Shaping a nanobody against a bacterial methionine-tRNA ligase

One arginine on the target offers a binder two things at once: a charged tip to pair with and a long stem to lean on. It belongs to a bacterial methionine-tRNA ligase, the enzyme that loads methionine onto its tRNA. Every structure here is computed, and every verdict on binding is inferred from those models rather than measured.

Target sequence: MKNNEEMLKKFPTMKSQGSAKNEANNVAQTAAAAPAETAKVDFSNVKVEPLFEEEVDFDTFSKSDFRAVKVKECVAVPKSKKLLQFTLDDGTGTDRTILSGIHSYYEPEELVGKTLIAITNLPPRKMMGIESCGMLLSAVNNLKDSEDEELHLLMVDNHIPAGAKLY

Starting nanobody: QVQLQESGGGLVQAGGSLRLSCAASGSGFRIKAMGWYRQAPGKEREQVAGITSDGSTNYADSVKGRFTISRDNDTVYLQMNSLKPEDTAVYYCAARARDYWIDIETEAYWGQGTQVTVSS

Backbone model:
């Protein structure tokens, strides 16, 4: 129950997790662009993790409530370099708050109006005094021979309304 | 949640060897570093050895040359050779992990500890 982070200070510190922008710089001309879809992305430096889980029965899987959620507001969390606070339309008429540590990958203004994918029925989790209700889904490229990552939020186009159920 | 389970502790005579193992299990996390700490009676908990996922290692001066840390995926090992009575302690596995839910590298996880007793 002591502050174990101080005891862990002697571990070698890994490189920054926010290097997705840096790793995309192997094709640096495409790192920032909306026209990134015109550039071929080289995956040869991506490590596919051997993390295939054991089979889950369909009834257990079906208990997860995945929904399209629309970003109404996104702000950086004060005193945090990595947390973004999302105010989401989940189709219920009551805003949903989710926190995600993805500021290294996204600026708030580029996310407003986007439709993301969330699991909505996780137990609430409090972070920085804010209750986070659910989790935004991402795909992550892990890079060979390092701890560097590329993170990409899962998004759907604007023909899918907030609250739409995923199957 | 990441859960850490140690094994391999016990009683051994001075000059002997033990190998500790610690398996990490759970979902929603990626382990960034693992290591071993120990706490002898009446002393503060101290780092013994650590290893990052890129293979970098670090040892306390008191164990260099005698202990070897290694890692295979989410399992960490501590090979302890030439054991001395002063190595007697509870040995704790520790891990630092990224939380996919928040994507913040802040959480430390600890095993329950395993007793190592080195008799003279």
């Amino acid at each position: 129950m002591k502050n174990n982070e101080e005891m862990l200070k002697k571990f070698p510190t890994m490189k920054s997790q926010g290097s997705a922008k840096n790793e995309a710089n192997n094709v640096a001309q495409t790192a920032a662009a909306a026209p990134a879809e015109t550039a071929k992305v080289d995956f040869s430096n991506v490590k596919v993790e051997p993390l295939f889980e054991e089979e889950v029965d369909f009834d257990t899987f079906s208990k997860s409530d995945f929904r399209a959620v629309k970003v109404k507001e996104c702000v950086a969390v004060p005193k945090s370099k990595k947390l973004l606070q999302f105010t989401l339309d989940d189709g219920t008429g009551t805003d949903r708050t989710i926190l995600s540590g993805i500021h290294s990958y996204y600026e708030p203004e580029e996310l407003v109006g986007k439709t993301l994918i969330a699991i909505t029925n996780l137990p609430p989790r409090k972070m920085m005094g804010i209750e986070s209700c659910g989790m935004l889904l991402s795909a992550v490229n892990n890079l060979k021979d390092s701890e560097d990552e590329e993170l990409h939020l899962l998004m759907v186009d604007n023909h899918i309304p907030a609250g739409a159920k995923l199957y | 949640q990441v859960q850490l389970q140690e094994s391999g502790g016990g009683l051994v005579q001075a000059g002997g060897s033990l190998r500790l193992s610690c398996a990490a299990s759970g979902s929603g996390f990626r382990i960034k570093a693992m290591g071993w700490y120990r706490q002898a009676p009446g002393k503060e908990r101290e780092q013994v050895a650590g290893i990052t996922s890129d293979g970098s290692t670090n040892y306390a001066d008191s164990v260099k040359g005698r202990f070897t840390i290694s890692r295979d995926n989410d399992t960490v090992y501590l090979q302890m050779n030439s054991l001395k009575p002063e190595d007697t302690a509870v040995y704790y596995c520790a891990a630092r992990a990224r939380d996919y839910w928040i994507d913040i590298e802040t959480e430390a996880y600890w095993g329950q500890g395993t007793q190592v007793t080195v008799s003279s």

Numbering runs sequentially along each chain, without an antibody scheme. At the start, the binder's third binding loop, CDR3, surrounds that arginine, target Arg125, with Asp99, Trp101 and Ile102. Basic residues in CDR1 and CDR3 pair with target Glu49 and Glu149, while the framework rests on target Met7 and Phe11. Each candidate is made from, and compared with, the working design, the best so far.

With R96G+D103T introduced, predicted affinity falls. Both CDR3 residues start with only glancing contacts, Arg96 along target Phe11 to Met14 and Asp103 near target Gly101, Ile102 and Leu151. The candidate cannot be placed reliably, and those light contacts do not explain the loss.

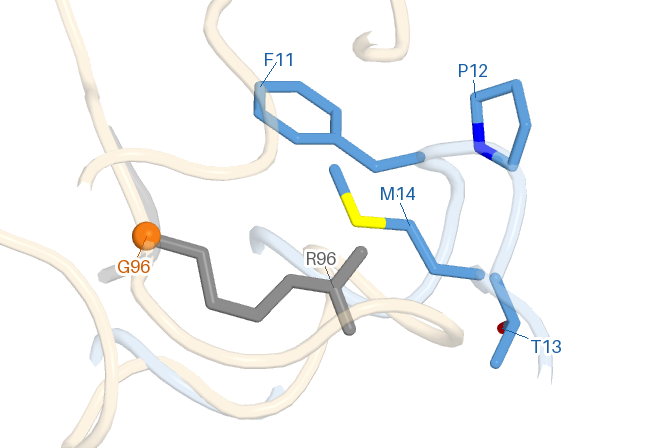
R96G laid onto the earlier pose, with the old side chain gray, the new residue orange and target Phe11 to Met14 blue. Dashes in these pictures mark polar contacts in a single prediction; a bond that most other predictions lack is treated as absent in the text.

The K32Y+D103G+A108V candidate is predicted to associate about as readily as the working design, which stays. Tyrosine lacks the charge behind the salt bridge from CDR1 Lys32 to target Glu149, glycine strips the Asp103 side chain, and valine adds bulk where Ala108 meets target Leu8. The new pose is uncertain, but the tie suggests that this bridge is dispensable.

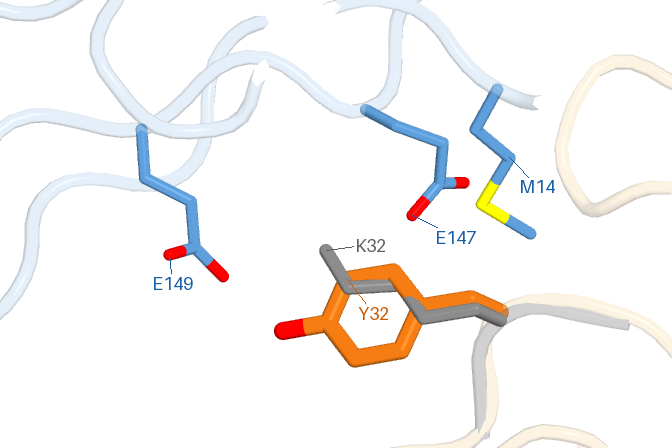
K32Y overlaid on the earlier pose beside target Met14, Glu147 and Glu149.

Predicted binding under G50N+D103T is preserved, and neither mutation is adopted. CDR2 position 50 makes no lasting contact either way. Thr103 only grazes target Gly101, and neighbouring binder Ile104 loses its packing on target Leu83. Since D103T is tolerated here, R96G becomes the likelier cause of the first candidate's decline.

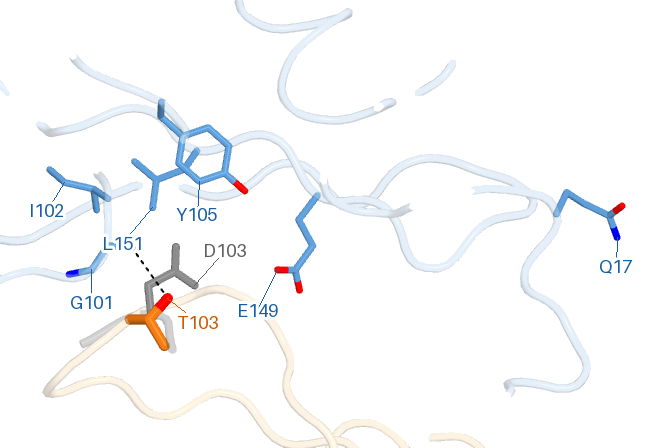
D103T near target Gly101, Ile102 and Leu151.

With N58D+Y100F+W101E introduced, computed affinity holds roughly steady, leaving the working design unchanged. Binder Asn58 and Tyr100 only brush the target, but Trp101 lies against target Leu122, Pro123, Arg125 and Met135. No dependable pose shows what glutamate does instead, yet the large ring may matter less than its contacts imply.

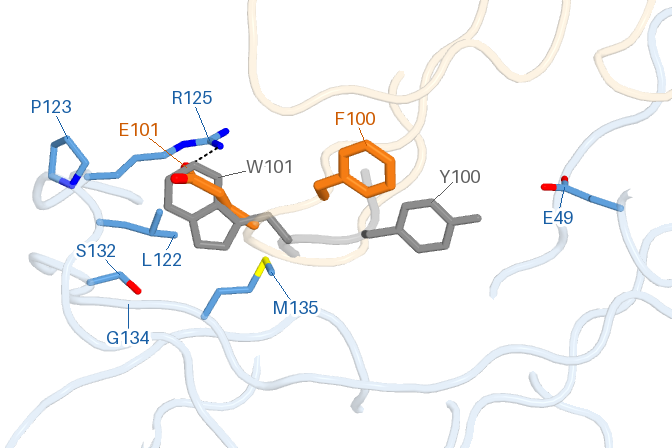
Y100F+W101E with target Leu122, Pro123, Arg125 and Met135.

The K32I+W101Y candidate is expected to associate less readily. It removes the charge facing target Glu149 and shrinks the ring beside target Arg125. Both positions have accepted other substitutions, so the lost contacts alone do not account for this result, and the new arrangement is unresolved.

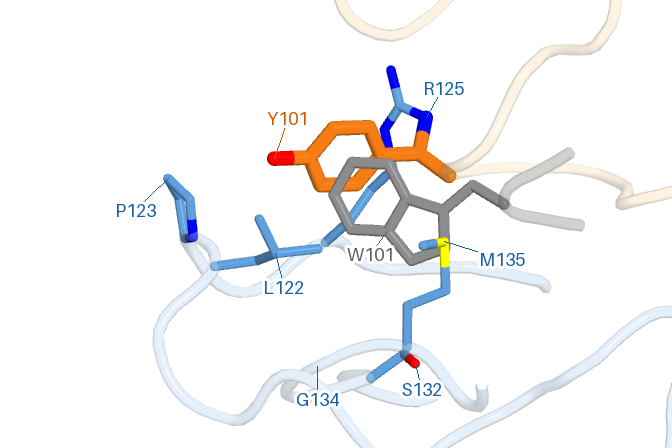
W101Y beside target Pro123, Arg125 and Met135.

Predicted binding under A33V+D54G+I104L is improved, and this becomes the working design. In CDR1, Val33 packs against target Phe11, which alanine hardly reached. In CDR2, Gly54 skims target Lys47 and Leu143 to Ser146, whereas aspartate sat near the like-charged target Glu147. Leu104 keeps the contacts with target Leu83 and Gly101 and adds Lys82. The pose shifts, bringing binder Ser56 onto target Asp145 and letting binder Asp103 hydrogen bond to target Ser100. Fuller hydrophobic packing and less repulsion are both plausible, but no mutation can be credited alone.

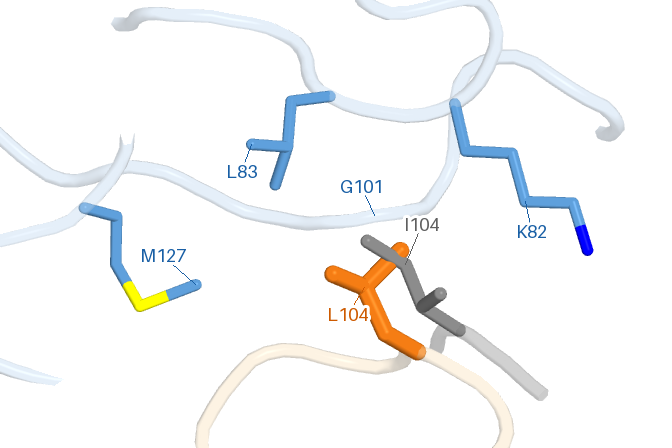
I104L among target Lys82, Leu83, Gly101 and Met127.

With N58S+R96N+R98N introduced, predicted affinity falls sharply. In the shifted working design, Asn58 rests on target Pro12, Arg96 pairs with target Glu147, and Arg98 hydrogen bonds to the backbone of target Gly101. The candidate has no trustworthy pose, but asparagines lack the reach and charge that probably suit this acidic region.

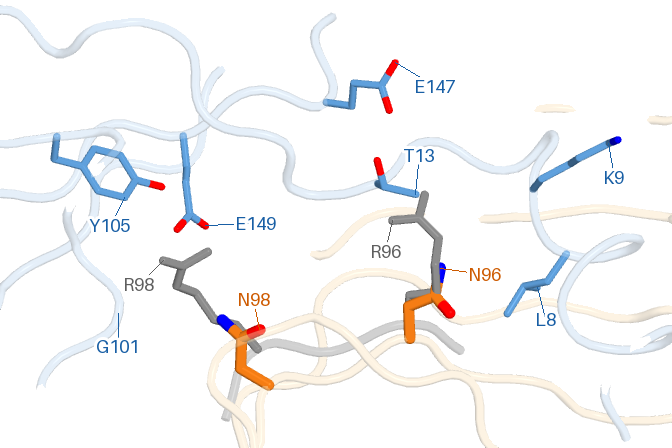
R96N+R98N with target Gly101, Glu147 and Glu149.

The K32I+T52D+R96L candidate is modelled as associating far less readily. Lys32 lies against target Glu149, while Thr52 and Arg96 both meet target Glu147. The mutations remove two positive charges and add a negative one beside these glutamates. Repulsion is a reasonable inference, although the model settles on no clear placement.

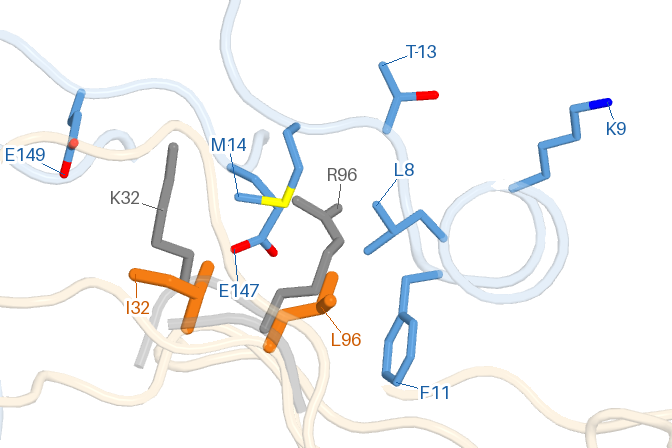
K32I+R96L near target Phe11, Met14, Glu147 and Glu149.

Computed binding under G54D+Y100F+A108Y is impaired. Aspartate returns beside the target loop holding Asp145, position 100 loses its hydroxyl near target Met135, and a large ring replaces the alanine against target Leu8. Crowding at binder position 54 or 108 could be responsible, but the geometry is too uncertain to tell.

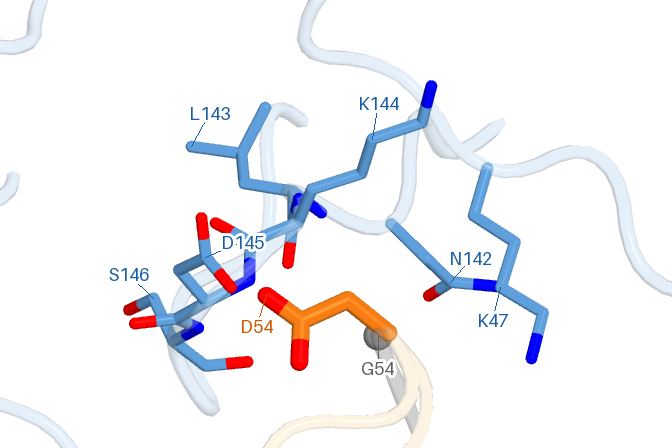
G54D superimposed on the earlier pose, with target Lys47 and Asn142 to Ser146.

With N58Y+A108V introduced, predicted affinity stays about level, and the pair is not kept. Tyr58 trades packing on target Pro12 for faint contact with Lys10 and Phe11, while Val108 meets target Leu8 as alanine did. Elsewhere, binder Lys32 gains target Met14 and binder Trp101 hydrogen bonds to the target Gly134 backbone, but binder Ser56 leaves target Asp145. The changes appear to cancel.

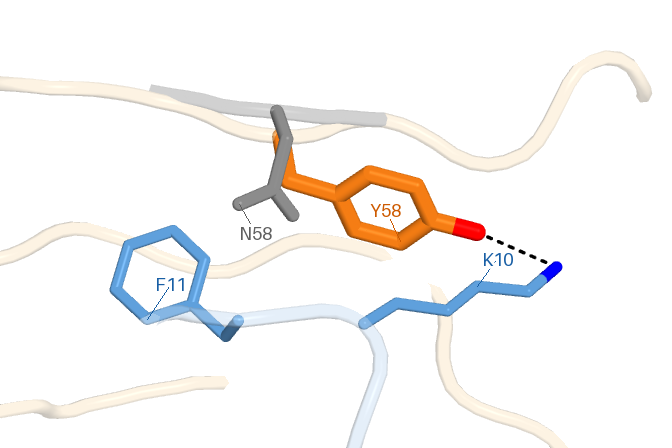
N58Y by target Lys10 and Phe11, with the old binder laid onto the new pose.

The R30Q+D103E candidate is predicted to associate much less readily. CDR1 Arg30 lies on target Val140 and forms a salt bridge with Glu149, which neutral glutamine cannot reproduce. Asp103 fits against target Ser100 to Ile102, where glutamate may be too long. Without a reliable pose, either explanation remains open.

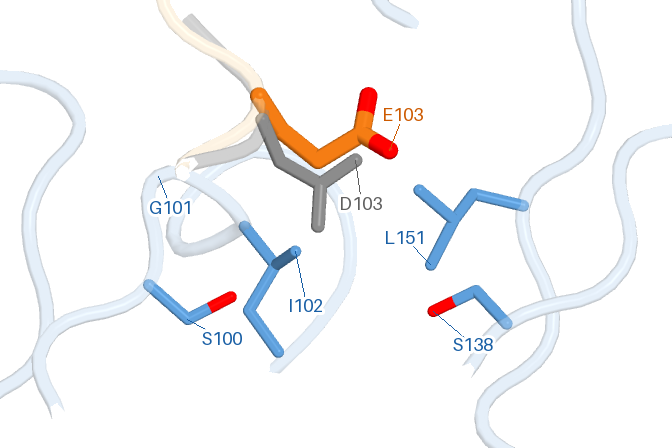
D103E next to target Ser100, Gly101 and Ile102.

Predicted binding under D99R+L104S is severely impaired. Asp99 pairs with target Arg125, so arginine would set two positive charges face to face. Serine also withdraws the hydrophobic bulk that Leu104 lays on target Lys82, Leu83 and Gly101. Both changes look costly, though the resulting complex is poorly defined.

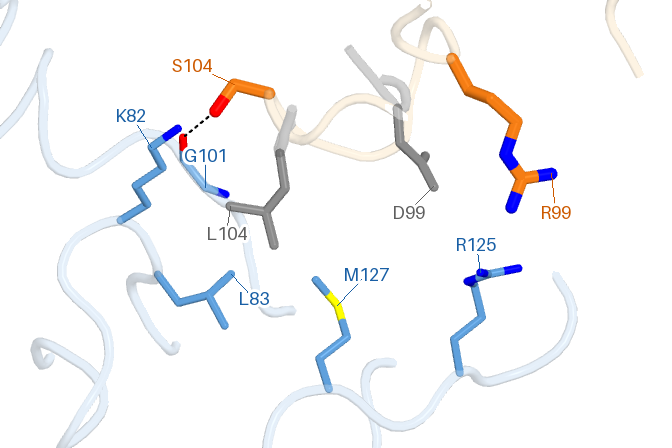
D99R+L104S with target Lys82, Leu83, Gly101 and Arg125.

With S53R+Y100R introduced, predicted affinity rises, and both mutations join the working design. Where Ser53 scarcely reached the target, Arg53 extends from CDR2 to lie along target Glu49 and Asn142, forming a salt bridge with the glutamate. Arg100 touches target Met135 more lightly than tyrosine did. Binder Asn73 gains target Phe52, while binder Thr52 loses target Glu147. The new charge pair is an appealing explanation, though it is not tested separately.

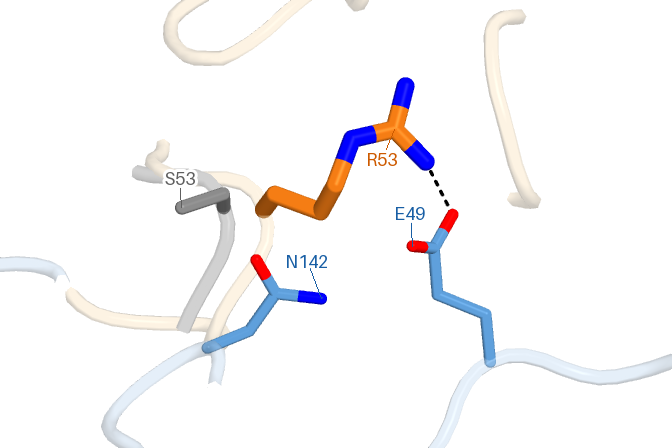
S53R with target Glu49 and Asn142.

The K32P+G54Y+R96S candidate is expected to associate far less readily. Lys32 and Arg96 now rest on target Met14 and Phe11 respectively, and Gly54 skirts target Asn142 to Lys144. Proline could distort CDR1, tyrosine could crowd the target loop, and serine gives up reach. No credible pose distinguishes these possibilities.

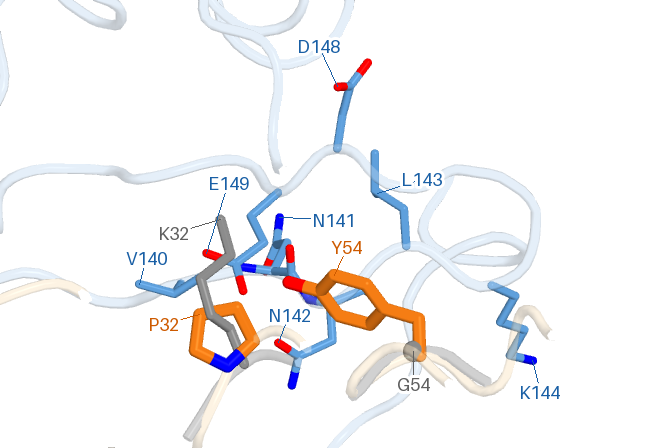
K32P+G54Y laid onto the earlier pose, near target Val140 to Lys144 and Glu149.

Modelled binding under G54R+A95P+L104V is greatly impaired, and the binder's placement is unclear. Arginine adds bulk near target Lys47 and Lys144, while valine shortens the side chain covering target Lys82 and Leu83. Binder Ala95 has no consistent target contact, so any harm from proline probably comes through the shape of CDR3.

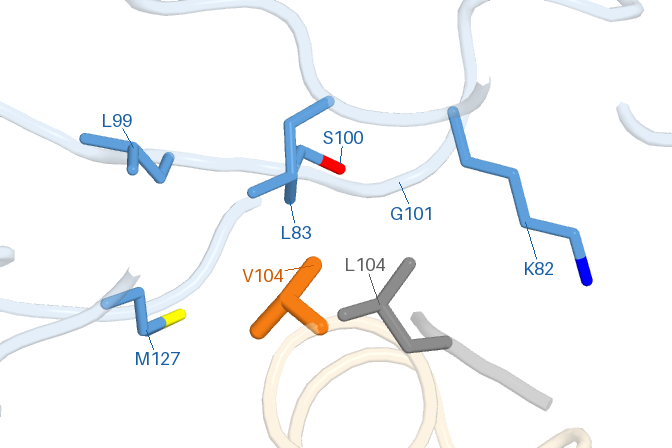
L104V among target Lys82, Leu83, Gly101 and Met127.

With R100Q+L104F+A108G introduced, predicted affinity drops steeply. Gln100 grazes target Met135 as arginine did, but Phe104 keeps only target Leu83, losing Lys82 and Gly101. Gly108 barely reaches target Leu8, and framework Tyr37 loses its packing and hydrogen bond with target Met7. New contacts, including a salt bridge from binder Glu105 to target Lys82, do not compensate. Poorer fit at both hydrophobic patches is a likely cause.

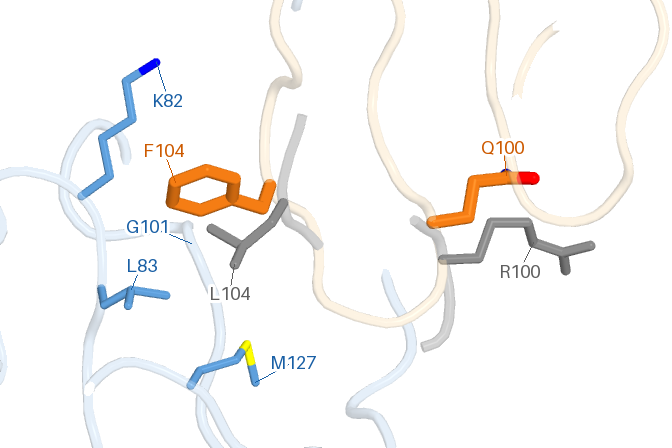
R100Q+L104F with target Lys82, Leu83, Gly101 and Met127.

The W101Q+D103S candidate is predicted to associate more readily and becomes the working design. Gln101 still lies against target Leu122, Arg125 and Met135, and it hydrogen bonds to the backbone of Pro123. Ser103 keeps target Gly101 but gives up Ile102 and the hydrogen bond to Ser100. Binder Thr52 regains target Glu147, while binder Tyr37 loses its hydrogen bond to target Met7. A slim polar side chain may suit the accessible target backbone, and shedding an acid may suit the nearby glutamates, but the two effects are not separated.

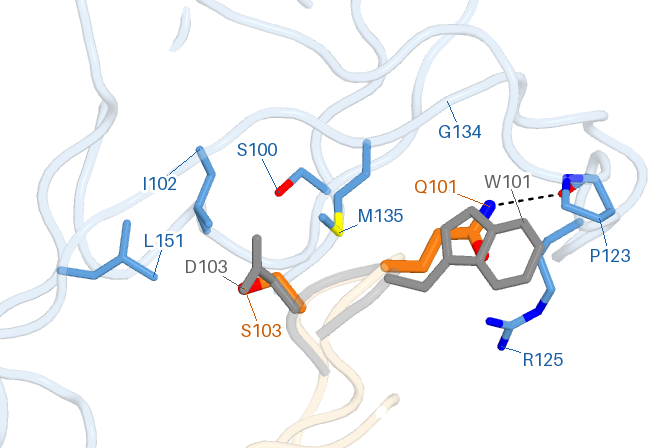
W101Q+D103S with target Ser100, Pro123, Arg125 and Met135.

The best design overall carries A33V+S53R+D54G+Y100R+W101Q+D103S+I104L. It is predicted to bind far better than the start, and its interface is modelled with confidence.

Final sequence: QVQLQESGGGLVQAGGSLRLSCAASGSGFRIKVMGWYRQAPGKEREQVAGITRGGSTNYADSVKGRFTISRDNDTVYLQMNSLKPEDTAVYYCAARARDRQISLETEAYWGQGTQVTVSS

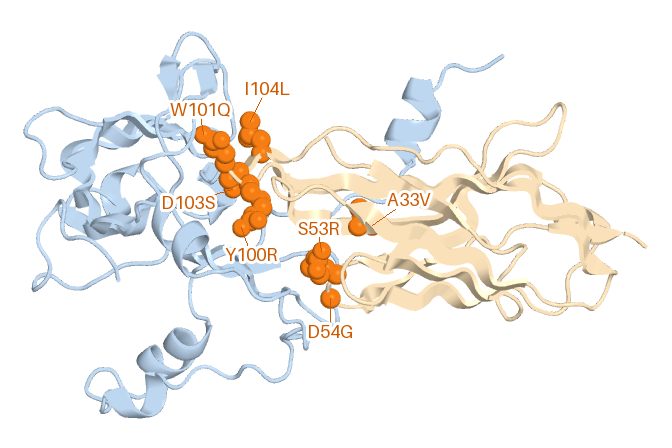
The whole final complex, with the target pale blue, the binder pale orange and side chains that differ from the start as orange spheres.

The predictions favor a CDR3 that gathers around target Arg125, with an acid at binder position 99, a glutamine at 101 that reaches the target backbone, and Ile102 hydrogen bonding backbone to backbone with target Gly101. They favor a compact residue at binder position 103 and leucine at 104, against target Lys82, Leu83 and Met127. The target's acidic side calls for positive charge, with binder Arg53 facing Glu49 and binder Arg30, Lys32 and Arg98 facing Glu149. The target's hydrophobic stretch from Met7 to Met14 is covered by binder Val33, Ala94 and Arg96, helped by framework Tyr37, Arg45 and Trp110.

Because the mutations come in groups, what to avoid is inferred from patterns. Every candidate that replaces binder Arg96, enlarges Gly54, or exchanges Leu104 for serine, valine or phenylalanine is predicted to bind worse. Reversing the charge of binder Asp99 and putting proline in the binding loops also look unfavorable, while position 108 appears best kept as alanine or valine. Overall, the models favor matched charges and closely fitting side chains over added bulk.